# Side-chain changes in a minibinder against Fusarium glutathione S-transferase

Target, glutathione S-transferase from Fusarium: MSLKFYYKTYSTADLTVAVLAELEHGLSEPIAERIEVDLQKGESRTPEYLKGVNPNGLVPAIVHDGVSIWEASAITMYLGETFGVERPANNKEAPVLYPPPGTSRGKAMTWIVWASTELGKKGVALGESQASKSKDQLDKAMSELNEKVRILDNSLHDRDYILGDWYSIVDTHLWATVRWLTYMGLDLAAFPTLEAWKKKIEQRPAIQQLQQQ

Starting binder: SEEERKFRRKQLEYFFNFFLERGSLSASAEEEVSSAIEAVIDTMASFADISEEDKEKLKELYKKGDLDFDELVYLFKNADDIPEAIKEYIESV

Modelled complex:
């Protein structure tokens, strides 16, 4: 079965890069064929891409057995369901990275969706404000982003990982989101619990390998 | 520092792709790139404390074809004093 992952380095596709890195870690073969999209040459905007990969003309997107799936949060949940629920019998190093159906799955979906609809939305507003001539627009965007980041920081005060004691691709997805936000202008100095959590995740082998590119 | 230079290079790349993806689906690739480069110059000038005068000169150089994206990346990635490097580049052209 084929799974194609359409991406560009240094974009929100890096969220899916991180999720795949955790899911593929310790496997003899990768899960996804990586197809880099030349955004500068407009490759994500060709009729072929819009029809077969992502009608929004964006990365990330996957195509699995001819079915296109886009939106980073949907891709994470799909990859988690498909590859993260059970450890393959012949790969003892692959972790169980996505909770099975039930309330833990519901909580996982909550954070993943929140990462785009609340946290990521404010990150986009911050990114857009950086090119504006309006100090007021920048300050408002930063203040609103900080409010959402506080929610994540607070949720980590009494636990090791977002879902509790258990590392999952929810942590992977949110880690990559927070990393992207730091490039958009987020300062983690005000969020020491979140910063400690971020550094802890960066010690994971899959994440270390990813960051060595 | 080397770590700071790596961050600035990645930050520039993230903003370039960010602005490319904000463009209209009906715009040409050239229009998208031009708009994204100008937004990157505005954004990185703010982070690097580059004067409004030098920022506008960089945009003018890009519009004239005297500055390309690779040169812009080089300026922000490699200088210990980015405002001074930008000013020197502008004067050399």
């Amino acid at each position: 079965m084929s799974l194609k992952f359409y991406y560009k380095t240094y974009s929100t596709a890096d969220l899916t890069v991180a999720v795949l890195a955790e899911l593929e870690h310790g496997l003899s073969e990768p899960i996804a064929e990586r197809i880099e999209v030349d955004l500068q040459k407009g490759e994500s905007r060709t009729p072929e891409y819009l029809k077969g990969v992502n009608p929004n003309g964006l990365v990330p997107a996957i195509v699995h057995d001819g079915v296109s799936i886009w939106e980073a949060s949907a891709i994470t949940m799909y990859l988690g369901e498909t590859f993260g629920v059970e450890r393959p019998a012949n790969n003892k190093e692959a972790p169980v990275l996505y909770p099975p159906p039930g309330t833990s799955r519901g909580k996982a979906m909550t954070w993943i969706v929140w990462a785009s609809t609340e946290l990521g939305k404010k990150g986009v507003a911050l990114g857009e404000s950086q090119a504006s001539k309006s100090k007021d627009q920048l300050d408002k965007a930063m203040s609103e982003l900080n409010e959402k980041v506080r929610i994540l920081d607070n949720s980590l005060h009494d636990r090791d990982y977002i879902l509790g004691d258990w590392y999952s691709i929810v942590d992977t997805h949110l880690w990559a989101t927070v990393r992207w936000l730091t490039y958009m202008g987020l300062d983690l100095a005000a969020f020491p619990t979140l910063e400690a959590w971020k550094k802890k995740i960066e010690q994971r082998p899959a994440i270390q390998q990813l960051q060595q590119q | 520092s080397e770590e700071e230079r790596k961050f600035r290079r990645k930050q520039l790349e993230y903003f370039f792709n960010f602005f490319l993806e904000r463009g209209s689906l009906s715009a040409s690739a050239e229009e998208e790139v031009s708009s994204a480069i100008e937004a990157v110059i505005d954004t990185m000038a703010s982070f690097a404390d580059i004067s409004e005068e030098d920022k506008e000169k960089l945009k003018e150089l890009y519009k004239k074809g005297d500055l390309d994206f690779d040169e812009l990346v080089y300026l922000f990635k490699n200088a210990d004093d980015i405002p001074e490097a930008i000013k020197e580049y502008i004067e050399s052209v």

All structures and binding effects described here are computed predictions, not experimental findings.

## E13L/D42N/T43V

Does E13L/D42N/T43V show enhanced affinity over the starting binder?

Result: Yes, predicted affinity is enhanced. Leu13 in binder helix 1 keeps the contact with target Tyr10. In helix 2, Asn42 adds a hydrogen bond to the target's Ala131 backbone, and Val43 reaches Ala131 as well as Gln130. Any of these may contribute. This variant becomes the parent sequence, the best design so far and the basis for further changes.

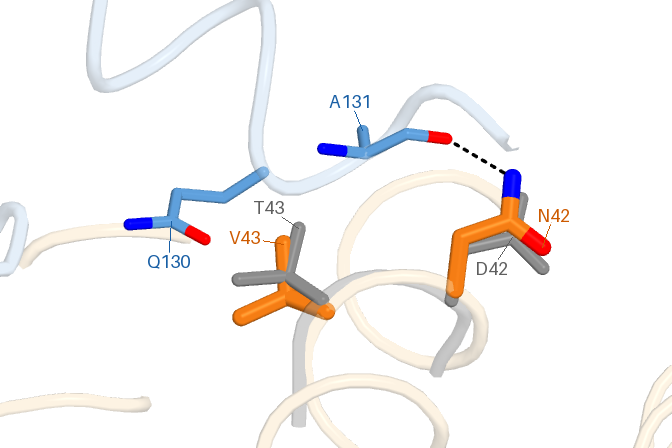
T43V and D42N near target Gln130 and Ala131, with old side chains gray, new ones orange and target residues blue. Dashes in these pictures mark polar contacts in a single prediction; some don't hold up in repeat predictions, and the text doesn't count them.

## Y14R/F15K/R22E

Does Y14R/F15K/R22E make the binder bind better?

Result: No, predicted binding is far worse, and no reliable pose emerges. Two helix 1 rings that lay against target Tyr10, Trp180, Tyr183 and Met184 become charged, while Glu22 reverses the charge that paired with target Glu128. Lost packing and repulsion are both plausible causes.

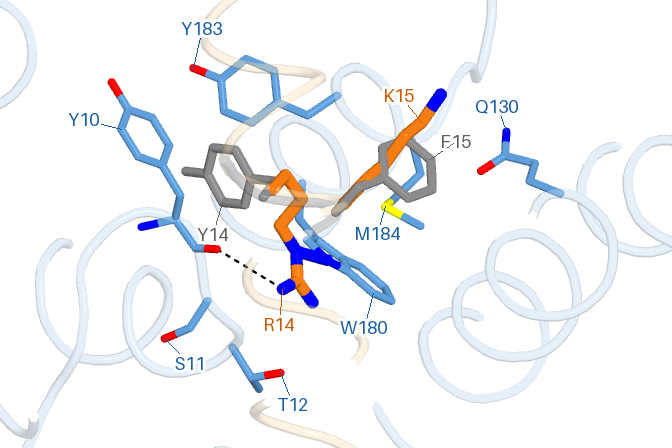
Y14R and F15K with target Tyr10, Trp180, Tyr183 and Met184.

## Q11M/V43T/K55E

Does Q11M/V43T/K55E enhance binding to the target?

Result: No, modelled binding is essentially unaltered, so the parent sequence stays. Met11 loses a hydrogen bond to the target's Tyr183 backbone, and Thr43 loses contact with target Ala131. In helix 3, Glu55 replaces a like-charge encounter with target Lys133 by a salt bridge, perhaps compensating.

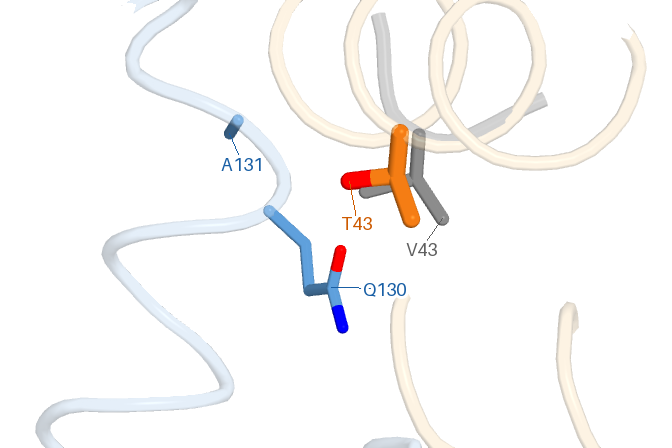
V43T beside target Gln130 and Ala131.

## L13W/F16D/E52A

What is the call on L13W/F16D/E52A: keep, cut or indifferent?

Result: Cut; predicted binding worsens sharply. Trp13 still meets target Tyr10, but Asp16 hardly reaches target Gln40, where phenylalanine had packed. Ala52 gives up a salt bridge to target Lys133. Either loss could matter.

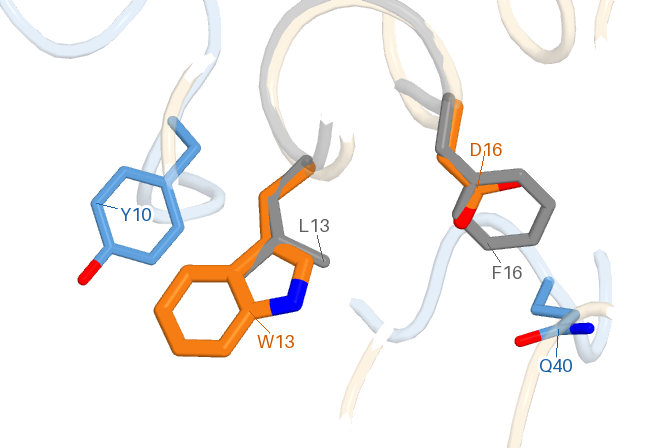
L13W and F16D with target Tyr10 and Gln40.

## L20W/E21R/A29T

How does L20W/E21R/A29T affect the thermodynamic favourability of binding?

Result: It drops steeply in the prediction. The bulkier Trp20 and Arg21 both lose contact with target Leu39, as does binder Asn17, suggesting that the end of helix 1 fits less well. Position 29 hardly engages the target with either side chain.

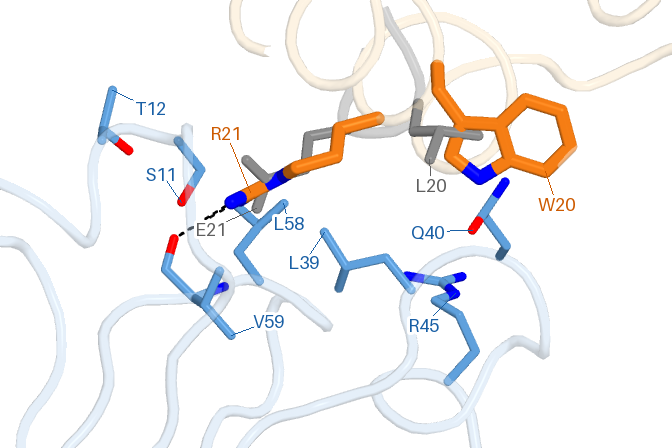
E21R and L20W near target Leu39, Gln40 and Leu58.

## F7L/L13I/Y14F

Does F7L/L13I/Y14F bind worse than the parent sequence?

Result: Yes, it is predicted to bind worse. Leu7 keeps target Tyr183 but loses Thr182, while Ile13 still meets Tyr10. Without a hydroxyl, Phe14 loses the hydrogen bond to target Asp14 and the contact with Ser11. This partly polar site may prefer a polar ring.

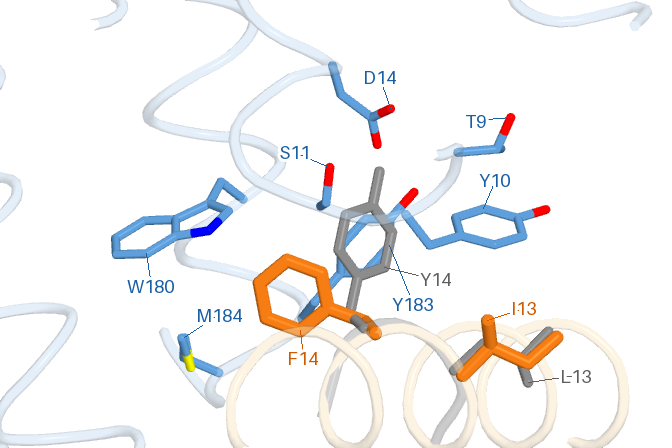
Y14F and L13I with target Tyr10, Ser11 and Asp14.

## F18M/E21Q/L25A

Does F18M/E21Q/L25A show enhanced affinity over the parent sequence?

Result: No, computed affinity is diminished. Met18 retains target Val124 and Gly127 but loses Glu128, Trp180 and Met184. Gln21 preserves glutamate's contacts, while Ala25, in the binder's loop, only grazes target Arg45. Reduced packing at 18 or 25 may be responsible.

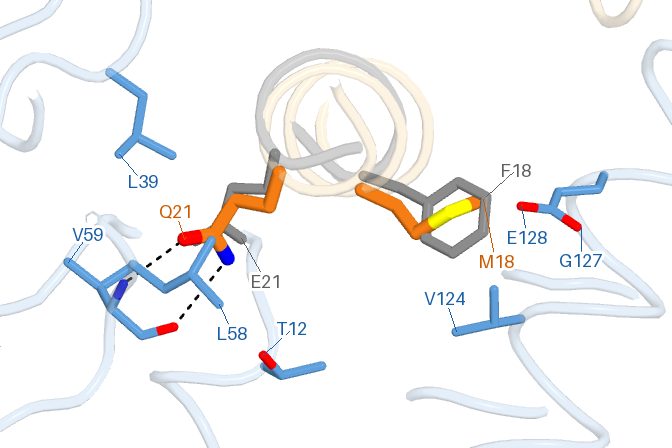
F18M and E21Q with target Leu39, Leu58, Val124 and Gly127.

## F18K/F19H/R22Y

Does F18K/F19H/R22Y improve the binder's hold on the target?

Result: No, predicted binding is much worse, and the complex cannot be placed with confidence. Lys18 brings charge to a largely nonpolar site, His19 replaces the phenyl ring on target Ala131, and Tyr22 cannot form the salt bridge to target Glu128. Each could hurt.

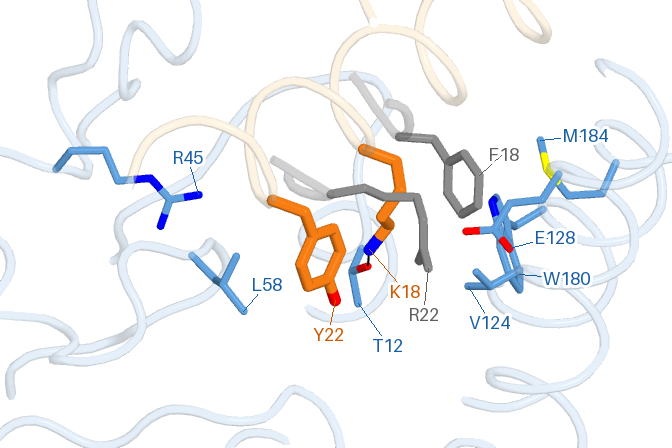
F18K and R22Y near target Val124, Glu128 and Trp180.

## F18M/R22K/E32A

Does F18M/R22K/E32A enhance binding to the target?

Result: No, predicted binding is about the same, and the parent sequence stays. Lys22 maintains the salt bridge to target Glu128. Met18 again has a smaller footprint, and Ala32 drops the bridge to target Arg45. The contacts do not explain why these losses cost so little.

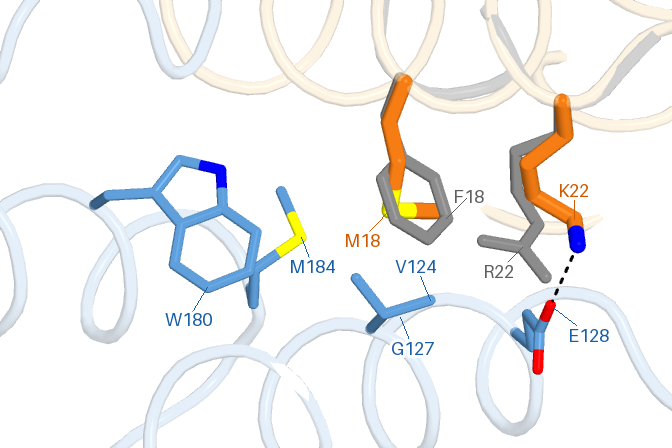
F18M and R22K with target Val124, Gly127 and Glu128.

## E21I/N42H/E52Q

Is E21I/N42H/E52Q one to keep, to cut or to treat with indifference?

Result: Cut; modelled binding worsens greatly. Ile21 still touches target Leu39 and Leu58 but cannot hydrogen-bond to the Val59 backbone. His42 loses the bond to target Ala131, and Gln52 the salt bridge to target Lys133. These polar losses may add up.

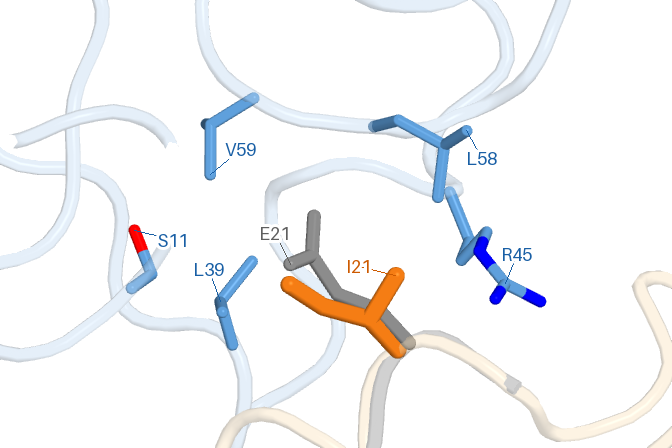
E21I among target Leu39, Leu58 and Val59.

## F15L/E21R/F47Y

What does F15L/E21R/F47Y do to the favourability of binding?

Result: It falls a long way in the model. Leu15 keeps target Met184 but loses Gly127 and Gln130. Arg21 and Tyr47 gain hydrogen bonds to target Thr12 and Gln130, respectively. However, as in the earlier Arg21 variant, binder Asn17 leaves target Leu39 and binder Gly23 loses its bond to target Arg45, suggesting that arginine disturbs its neighbours.

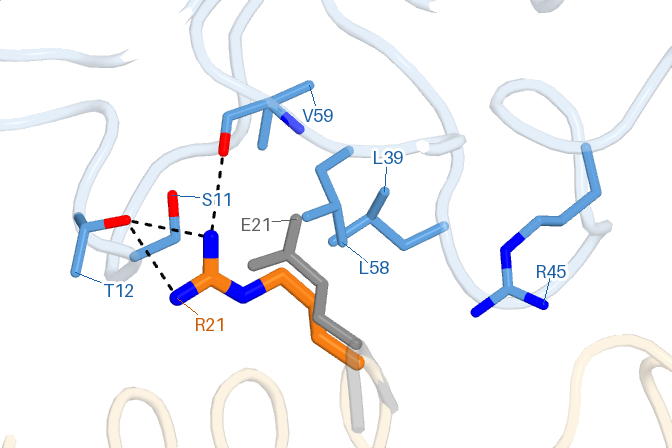
E21R near target Thr12, Leu39 and Arg45.

## K10R/L13M/F18W

Is the binder worse than the parent sequence after K10R/L13M/F18W?

Result: Yes, it is expected to bind far worse. Arg10 keeps lysine's contacts but approaches the like charge of target Arg179, while Met13 stays on target Tyr10. Trp18 loses target Gly127, Trp180 and Met184, so its larger ring may fit poorly.

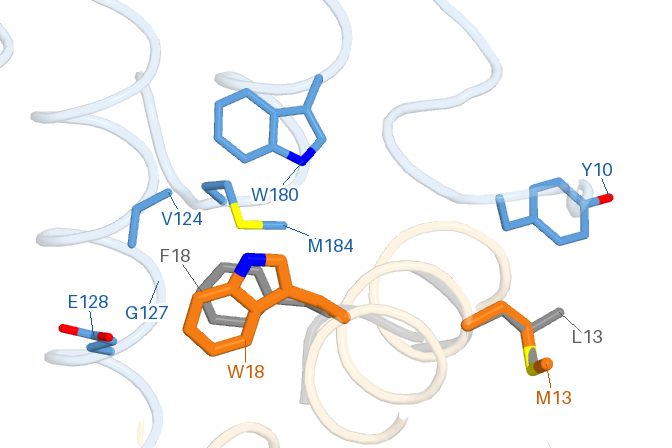
F18W and L13M with target Tyr10, Val124 and Trp180.

## L20R/E21A/E32R

Does L20R/E21A/E32R show enhanced affinity over the parent sequence?

Result: No, predicted affinity is greatly diminished. Arg20 retains target Leu39 and Gln40, but Ala21 is too short to reach Leu39, Leu58 or the Val59 backbone. Arg32 swaps a salt bridge for likely repulsion from target Arg45.

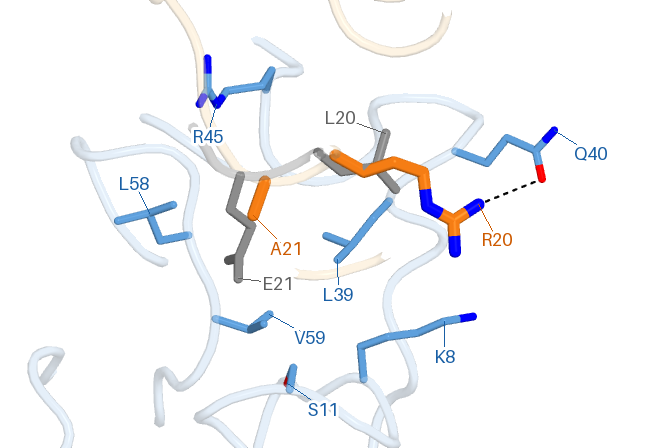
E21A and L20R near target Leu39, Gln40 and Val59.

## Y14H/E21Q/R22K

Does Y14H/E21Q/R22K make the binder bind better?

Result: Yes, predicted binding goes up, and this becomes the parent sequence. His14 keeps target Tyr10, Ser11 and Tyr183, though it loses Trp180 and the bond to target Asp14. Gln21 and Lys22 preserve their predecessors' contacts. Both appeared earlier without a gain, which hints at His14, but no variant isolates it and the contacts do not explain the improvement.

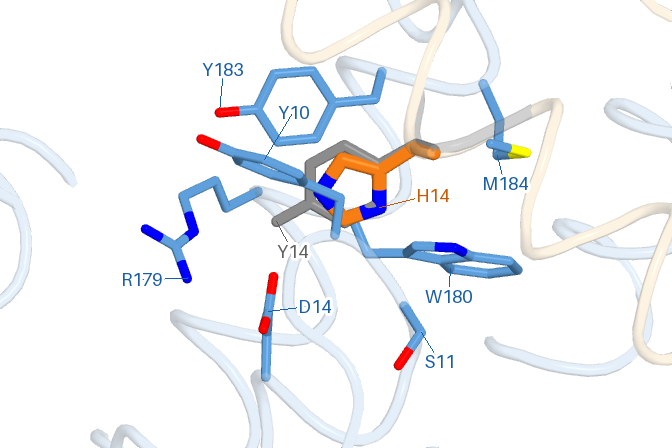
Y14H among target Tyr10, Ser11, Asp14 and Tyr183.

## L13F/H14S/F47K

Does L13F/H14S/F47K enhance binding to the target?

Result: No, it reduces predicted binding. Phe13 still meets target Tyr10, but little Ser14 loses Tyr10 and Ser11, keeping only Tyr183. Lys47 in helix 2 scarcely reaches target Gln130. Removing the rings at 14 and 47 probably thins the interface.

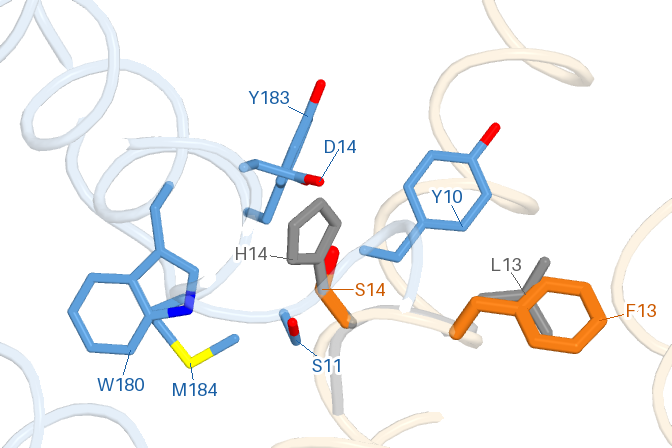
H14S and L13F with target Tyr10, Ser11 and Tyr183.

## F18Y/F19L/E32H

What is the verdict on F18Y/F19L/E32H: keep, cut or indifferent?

Result: Cut; computed binding worsens markedly. Tyr18 hydrogen-bonds to target Glu128 but loses Gly127 and Trp180, perhaps because its hydroxyl redirects the ring. Leu19 leaves target Ala131, and His32 touches target Arg45 without a salt bridge.

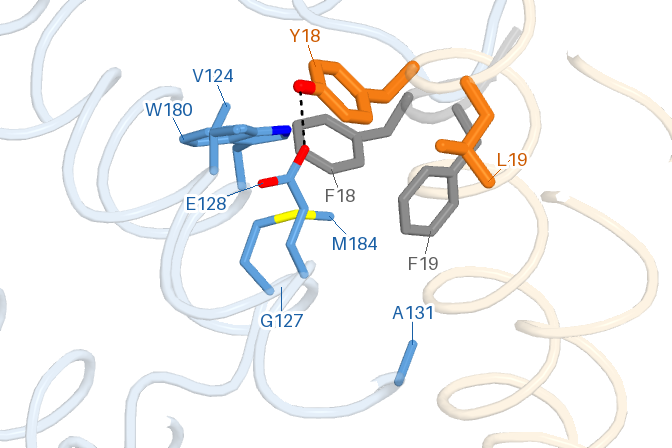
F18Y and F19L near target Glu128, Ala131 and Trp180.

## L25N/E32Q/N42A

How is the thermodynamic favourability of binding affected by L25N/E32Q/N42A?

Result: It is predicted to go down sharply. Asn25 hydrogen-bonds to target Arg45 and the Asn56 backbone, replacing leucine's packing on Asn56. Gln32 trades its salt bridge with Arg45 for a hydrogen bond, and Ala42 loses the bond to target Ala131. The new bonds apparently cannot offset the losses.

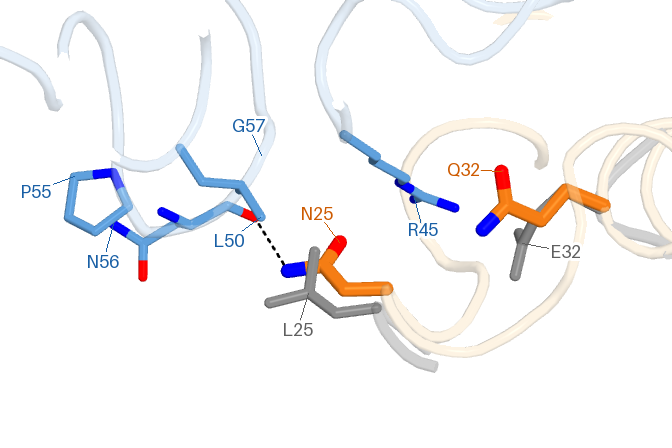
L25N and E32Q with target Arg45 and Asn56.

## K22R/E32A/F47R

Does K22R/E32A/F47R bind worse than the parent sequence?

Result: Yes, far worse in the prediction. Arg22 keeps the bridge to target Glu128, but Ala32 leaves Arg45 and Arg47 leaves Gln130. Binder Asn42 also loses its hydrogen bond. Earlier variants tolerated Arg22 and Ala32, making Arg47 the likeliest cause.

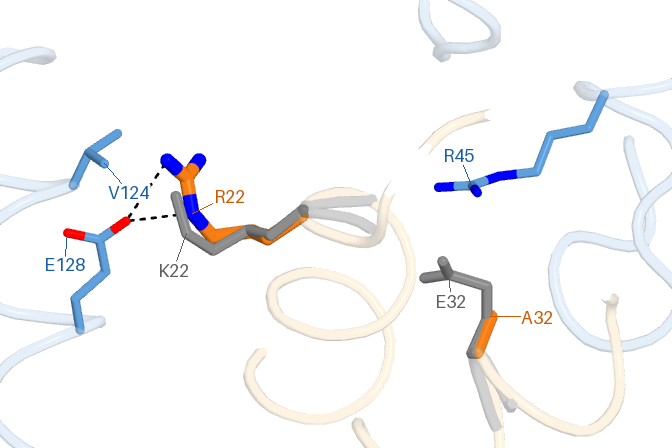
K22R and E32A with target Arg45 and Glu128.

## What the predictions favor

The best predicted design carries E13L/Y14H/E21Q/R22K/D42N/T43V: SEEERKFRRKQLLHFFNFFLQKGSLSASAEEEVSSAIEAVINVMASFADISEEDKEKLKELYKKGDLDFDELVYLFKNADDIPEAIKEYIESV

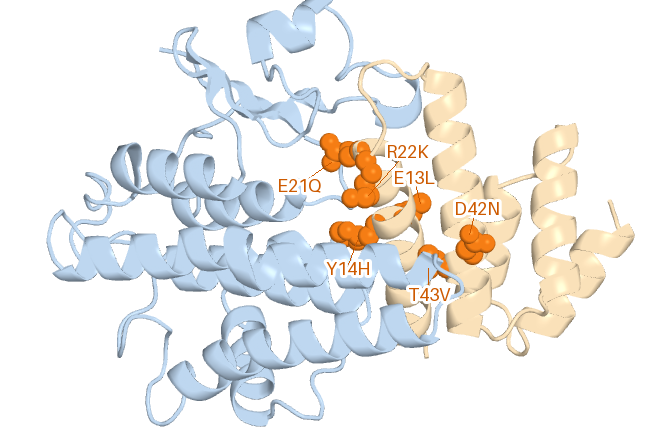
The final complex, with the target pale blue, the binder pale orange and side chains that differ from the start as orange spheres.

Because changes come in groups, these preferences are inferences. Binder helix 1 carries most of the interface. The predictions favor a polar ring at 14, histidine or tyrosine, against target Tyr10, Ser11 and Tyr183, with leucine beside it at 13. They favor phenylalanine at 15, 18 and 19 on the target surface spanning Val124 to Ala131, Trp180 and Met184, although methionine is tolerated at 18 in one variant.

Binder Phe16 and Leu20 suit target Gln40. Position 21 favors glutamine or glutamate, which pack on target Leu39 and Leu58 while bonding to the Val59 backbone. Position 22 favors lysine or arginine opposite target Glu128.

Beyond helix 1, the predictions favor retaining binder Leu25 near target Arg45 and Asn56, and Asn42, Val43 and Phe47 against target Gln130 and Ala131. Glu32 complements target Arg45, though it is not always needed.

They disfavor charges in place of the interface rings, larger rings at 18, arginine, isoleucine or alanine at 21, and like charges facing target Arg45 or Glu128. An added hydrogen bond is no assurance of better predicted binding when packing is lost.